A binder for this site on FliS, a flagellar secretion chaperone from Burkholderiales, faces a mixed chemical problem. The surface is largely helical, with leucines and a tyrosine lying among aspartates and glutamates. Covering nonpolar groups is generally favorable, but stripping water from nearby charges has a cost.

Target sequence: MFASAAFSAPTKRQLGAYQQVHVTTGVDGASPHRLVEMLFQGLLDSFAQARGAMRQGQIEAKGEAIGRAVRIIEEGLRAGLNVEEGGQLAADLRDLYAYVIVRLTYANRHNDESAIAECVGLIEPLSEAWAQIGQKAAA

Starting binder, a 113-residue nanobody: QVQLVESGGGLVQPGRSLRLSCAASGYAFRIRRFAWYRQAPGKQRELVASIMIGGITKYADSVKGRFTISRDNGKNTVYLQMNSLKPEDTAVYYCNVNNSEYWGQGTQVTVSS

Residues are numbered sequentially along each chain, not by an antibody scheme. All structures and effects described here are computed predictions, untested by experiment. Each candidate is built on, and compared with, the best design so far, called the parent.

## Candidate 1: p.Arg33Lys

In CDR1, p.Arg33Lys is predicted to leave the stability of the complex about the same. Arginine lies against target Pro125, and lysine does likewise. Both offer a long aliphatic stem with a positive tip, so the guanidinium group seems dispensable here. The parent keeps Arg33.

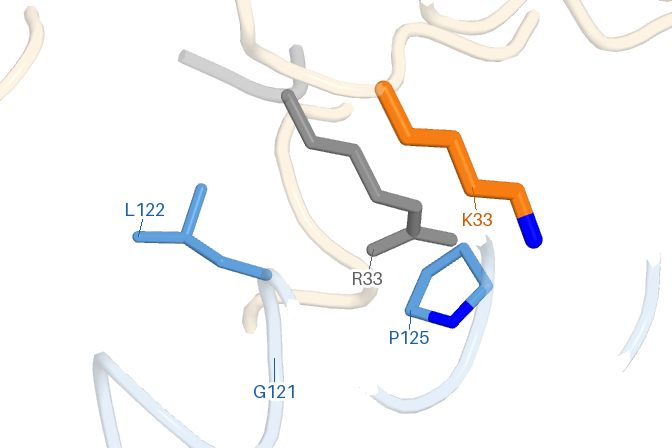
Close-up of p.Arg33Lys with target Gly121, Leu122 and Pro125, showing the old side chain in gray, the new one in orange and target residues in blue. Each close-up shows one of several predicted models, with close polar atoms joined by dashes; only those that persist from model to model count as bonds in the text.

## Candidate 2: p.Ile53Trp

The CDR2 mutation p.Ile53Trp is predicted to destabilize the complex. Isoleucine nestles against target Asp92, Leu93, Leu96 and Leu126, whereas the tryptophan variant has no reliable binding pose. The indole is largely nonpolar but may be too bulky for this leucine-rich patch.

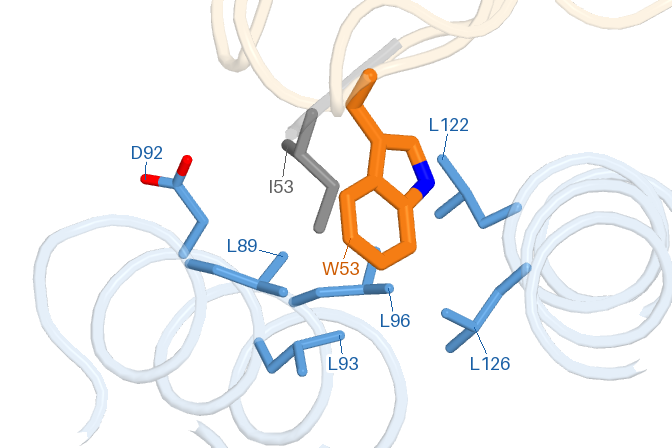
Position 53 in p.Ile53Trp, with target Asp92, Leu93, Leu96 and Leu126.

## Candidate 3: p.Ile53Thr

With p.Ile53Thr, the prediction is a destabilized complex. The binder's placement becomes uncertain. Threonine retains isoleucine's β-branch, but it is shorter and carries a hydroxyl, so it probably covers the target leucines less well.

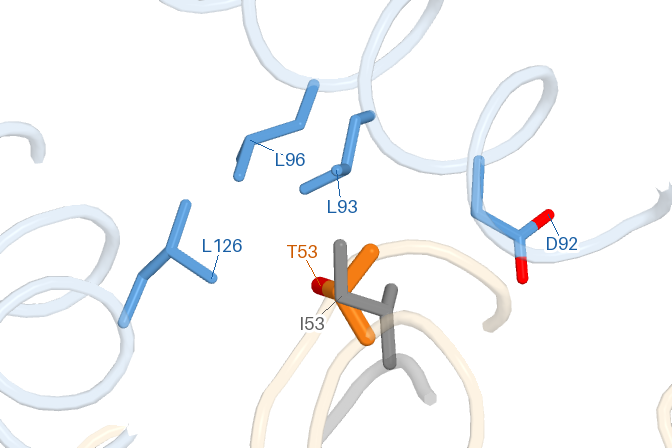
The p.Ile53Thr mutation beside target Asp92, Leu93, Leu96 and Leu126.

## Candidate 4: p.Ile31Arg

In CDR1, p.Ile31Arg is predicted to destabilize the complex strongly. Ile31 rests on target Asp95, Leu96 and Tyr99, and no dependable pose emerges with arginine. Although an aspartate is close by, a long, charged side chain may fit poorly against the leucine and the aromatic ring.

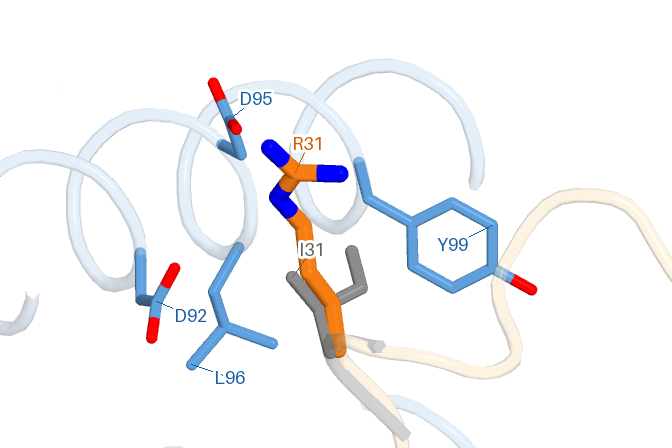
The p.Ile31Arg variant overlaid on the parent's pose, with target Asp92, Asp95, Leu96 and Tyr99.

## Candidate 5: p.Ile53Asn

Placing an amide in CDR2, p.Ile53Asn is predicted to destabilize the complex markedly. Isoleucine's contacts give way to an unresolved pose. Asparagine needs hydrogen-bond partners, which the target's leucine side chains cannot supply.

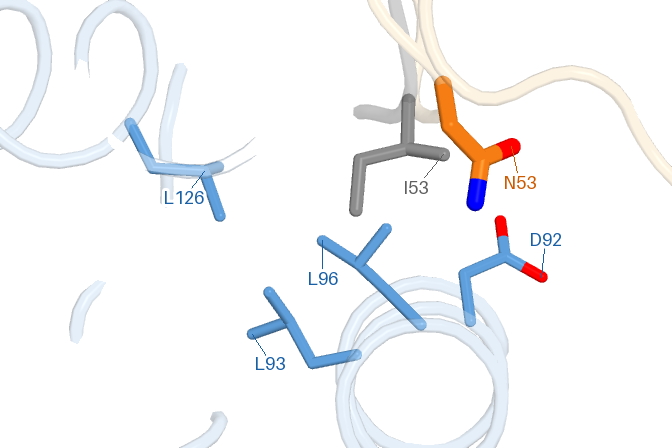
The p.Ile53Asn variant on the parent's pose, near target Asp92, Leu93, Leu96 and Leu126.

## Candidate 6: p.Ile53Arg

For p.Ile53Arg, a large destabilization is predicted. The pose is again uncertain, even though target Asp92 offers an opposite charge. Taken together, the mutations at binder position 53 suggest that the leucine patch needs a side chain that is both nonpolar and moderate in size.

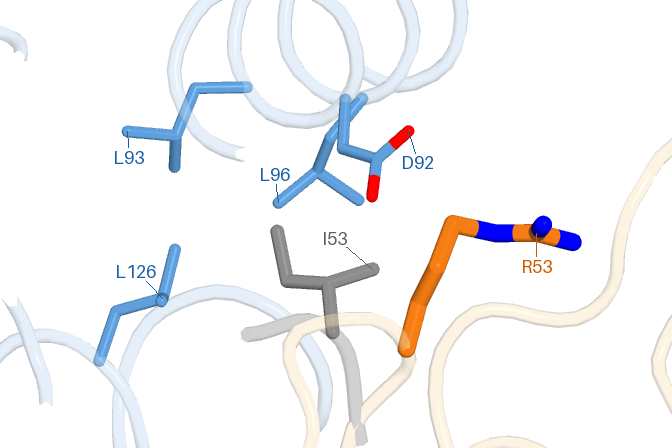
The p.Ile53Arg variant superposed on the parent's pose, with target Asp92, Leu93, Leu96 and Leu126.

## Candidate 7: p.Asn98Pro

The CDR3 mutation p.Asn98Pro is predicted to destabilize the complex severely. Asn98 sits against target Gly121, while the proline variant cannot be placed with confidence. Proline removes both the side-chain amide and the backbone NH and restricts the backbone, any of which could upset the loop.

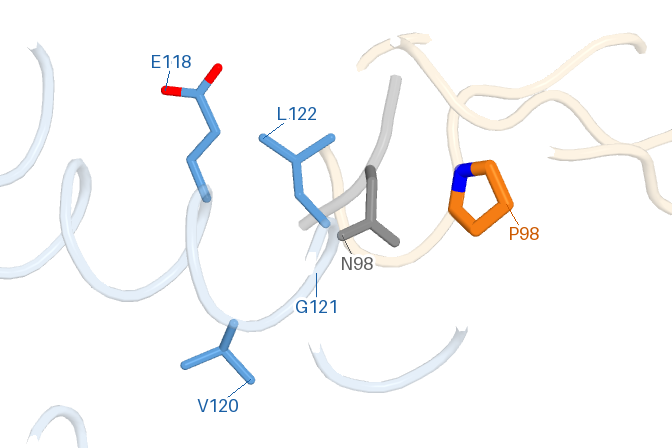
Close-up of p.Asn98Pro with target Glu118, Val120, Gly121 and Leu122.

## Candidate 8: p.Arg32Phe

In CDR1, p.Arg32Phe is predicted to stabilize the complex. Arginine forms a hydrogen bond to target Tyr99 and a salt bridge with Glu118; phenylalanine gives up both and packs against Tyr99. Aromatic packing plausibly outweighs polar interactions that must compete with water. This candidate becomes the parent.

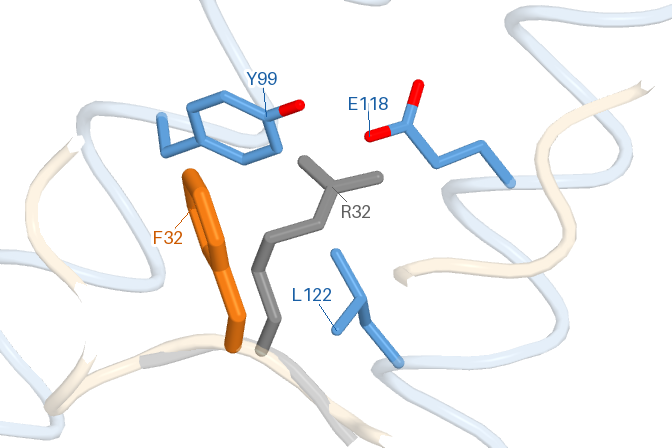
The p.Arg32Phe mutation with target Tyr99, Glu118 and Leu122.

## Candidate 9: p.Asn99Asp

A strongly destabilized complex is predicted for p.Asn99Asp in CDR3. Binder Asn99 hydrogen-bonds to the backbone of target Ala117. The variant adopts a different pose, with aspartate touching target Gly87 and Gln88 and hydrogen-bonding to the Gln88 backbone. Losing the amide donor and bringing a negative charge near target Glu118 may both disfavor the original arrangement.

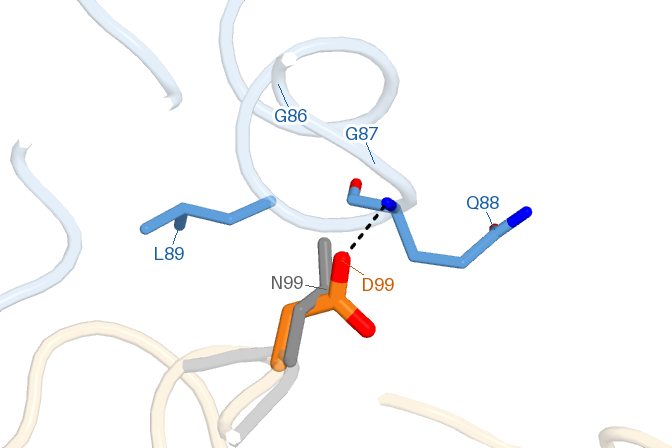
The p.Asn99Asp mutation near target Gly87, Gln88 and Leu89, with the old binder laid onto the new pose.

## Candidate 10: p.Ser100Thr

Adding a methyl group in CDR3, p.Ser100Thr is predicted to stabilize the complex strongly. Serine makes no persistent target contact, but threonine packs against target Glu118.

Other contacts change too. Binder Tyr27 gains a hydrogen bond to target Tyr99, Phe29 settles against that same ring, and Phe32 reaches target Asp95. Meanwhile, binder Ile31 leaves target Asp92 and Asp95, and Asn98 loses a hydrogen bond to target Glu118. The benefit may therefore come from reseating the loops as well as from the local contact. The new parent carries Phe32 and Thr100.

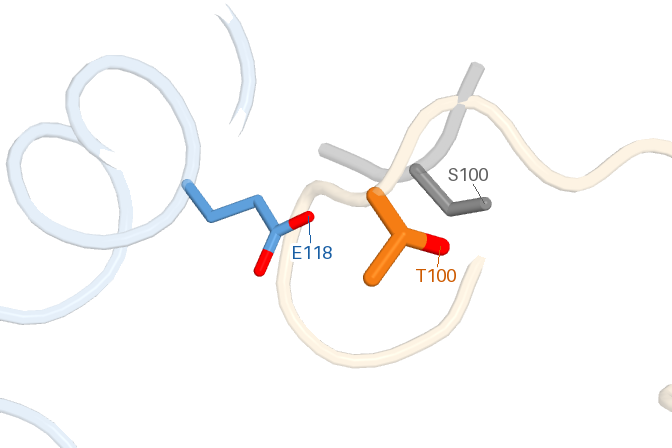
Close-up of p.Ser100Thr and target Glu118.

## Candidate 11: p.Phe32Leu

In CDR1, p.Phe32Leu is predicted to destabilize the complex considerably. Phenylalanine spans target Asp95, Leu96 and Tyr99, while leucine reaches only Leu96. Binder Ile56 also loses target Leu126, and Asn98 loses its hydrogen bond to target Tyr99. With the arginine result, this suggests that the position benefits from a broad aromatic face, beyond simple hydrophobicity.

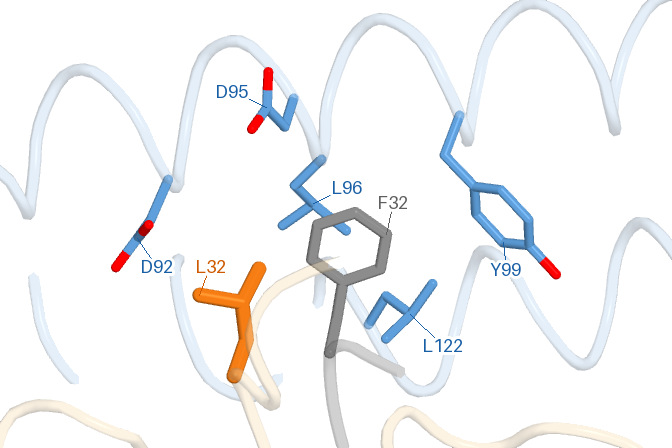
The p.Phe32Leu mutation among target Asp92, Asp95, Leu96, Tyr99 and Leu122.

## Candidate 12: p.Asn98Val

Introducing p.Asn98Val is predicted to destabilize the complex greatly. In the current parent, Asn98 both touches and hydrogen-bonds to target Tyr99; with valine, no convincing pose is found. Neither valine nor proline has a polar side chain, and both limit backbone freedom, so asparagine may matter for its bonding, the loop's shape or both.

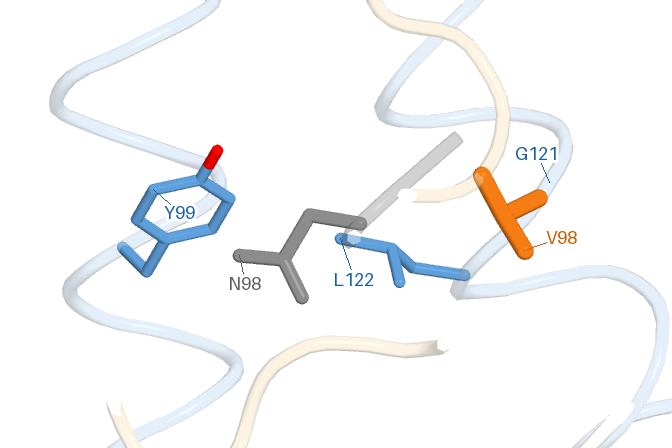
The p.Asn98Val variant overlaid on the parent's pose, with target Tyr99, Gly121 and Leu122.

## Candidate 13: p.Tyr27Phe

Removing a hydroxyl from CDR1, p.Tyr27Phe is predicted to destabilize the complex sharply. Tyr27 hydrogen-bonds to target Tyr99, but phenylalanine has no lasting contact. Binder Phe29 comes off Tyr99, and Phe32 comes off target Asp95 and Leu96, while Ile31 gains contact with target Asp92, Asp95 and Leu96. The hydroxyl appears to hold the loop so that its aromatic rings meet the target.

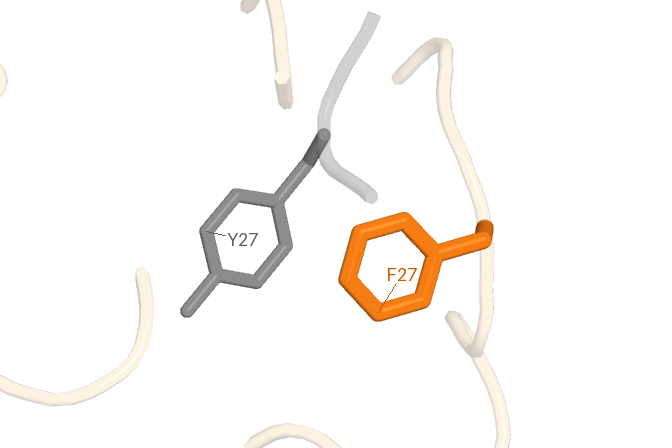
The p.Tyr27Phe mutation, with the old binder laid onto the new pose and no target residue near enough to draw.

## Candidate 14: p.Arg30Phe

For p.Arg30Phe in CDR1, the prediction is a heavily destabilized complex. Arg30 forms salt bridges with target Asp92 and Asp95, and the variant lacks a trustworthy pose. The mutation that helps at position 32 here faces a pair of carboxylates, whose charge a phenyl ring cannot balance, which probably explains the contrast.

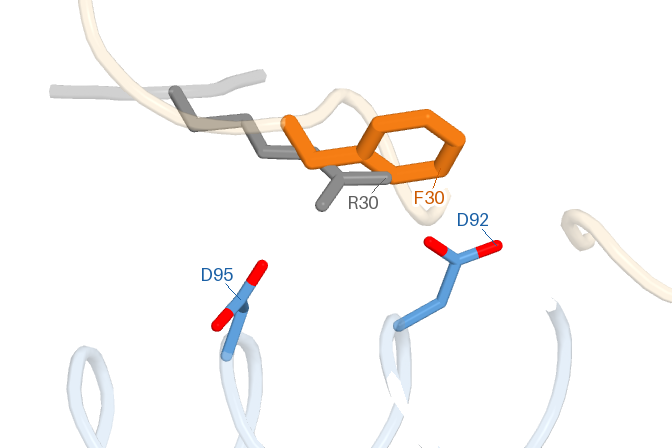
Close-up of p.Arg30Phe with target Asp92 and Asp95.

## Candidate 15: p.Gly54Asn

The CDR2 mutation p.Gly54Asn is predicted to destabilize the complex substantially. Glycine only grazes target Met1, Phe2 and Leu89. Asparagine lies against target Leu96, Tyr99 and Leu122 in a shifted pose, which costs binder Met52 its contact with target Leu126, Ile53 its contact with Leu96, and Asn98 its packing against Tyr99. Glycine's small size or backbone freedom may be what lets its neighbors seat properly.

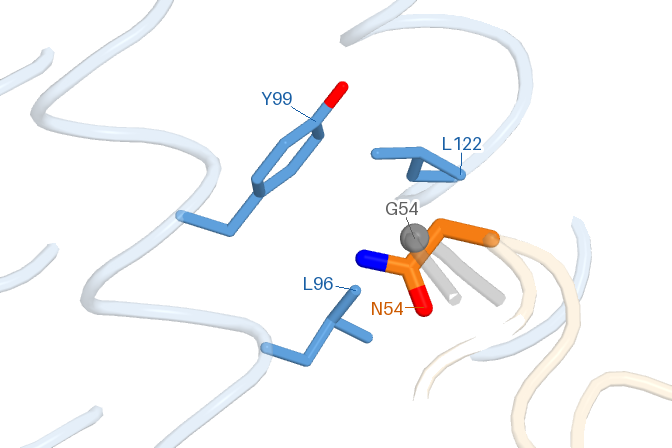
The p.Gly54Asn mutation with target Leu96, Tyr99 and Leu122, the old binder being laid onto the new pose.

## Candidate 16: p.Phe29Ile

In CDR1, p.Phe29Ile is predicted to destabilize the complex. Phenylalanine rests on target Tyr99 and Val102, whereas isoleucine holds no consistent contact. Binder Tyr27 and Asn98 also lose their hydrogen bonds to Tyr99, and Asn98 no longer packs against it. The interactions around this target tyrosine seem to support one another.

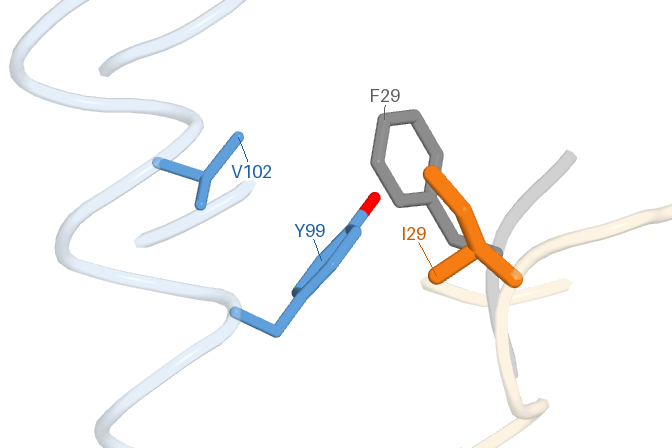
The p.Phe29Ile mutation beside target Tyr99 and Val102.

## Candidate 17: p.Glu101Met

Destabilization of the complex is predicted for p.Glu101Met in CDR3. Glutamate and methionine both lie against target Ser114, so the contacts do not explain the difference. The parent keeps Glu101.

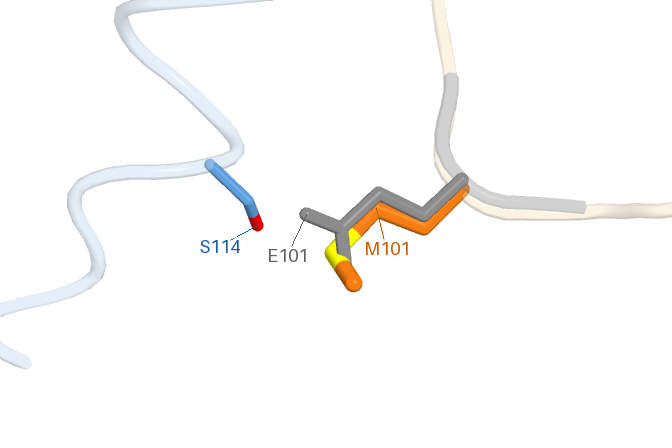
Close-up of p.Glu101Met with target Ser114.

## The resulting design

The best design is candidate 10, carrying p.Arg32Phe and p.Ser100Thr. Its complex is predicted to be much more stable than the starting one, and its interface is modelled with confidence.

Its sequence: QVQLVESGGGLVQPGRSLRLSCAASGYAFRIFRFAWYRQAPGKQRELVASIMIGGITKYADSVKGRFTISRDNGKNTVYLQMNSLKPEDTAVYYCNVNNTEYWGQGTQVTVSS

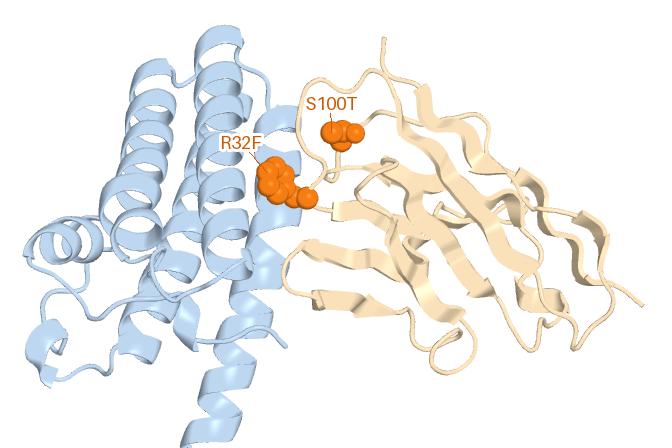
The whole final complex, with the target in pale blue, the binder in pale orange and the side chains that differ from the start as orange spheres.

## What the predictions favor

Around target Tyr99, the predictions favor aromatic rings at binder positions 29 and 32, with hydrogen bonds from Tyr27 and Asn98. The target's Asp92 and Asp95 suit a positive partner, Arg30. Its Leu93 and Leu96 suit a medium-sized aliphatic residue, Ile53, with glycine next door at 54. In CDR3, the preferred set is a neutral Asn99 bonding to the target's Ala117 backbone, Thr100 against Glu118 and Glu101 beside Ser114.

Binder Met52 and Ile56 cover the target's Pro125 and Leu126, and Lys58 pairs with target Glu128, though none of these is varied here. Binder position 33 accepts arginine or lysine in the starting design.

The predictions argue against bulky, polar or charged residues at binder position 53, arginine at 31, proline or valine at 98, and aspartate at 99. They also disfavor removing the Tyr27 hydroxyl or the Arg30 charge, or trading the rings at 29 and 32 for branched aliphatic side chains.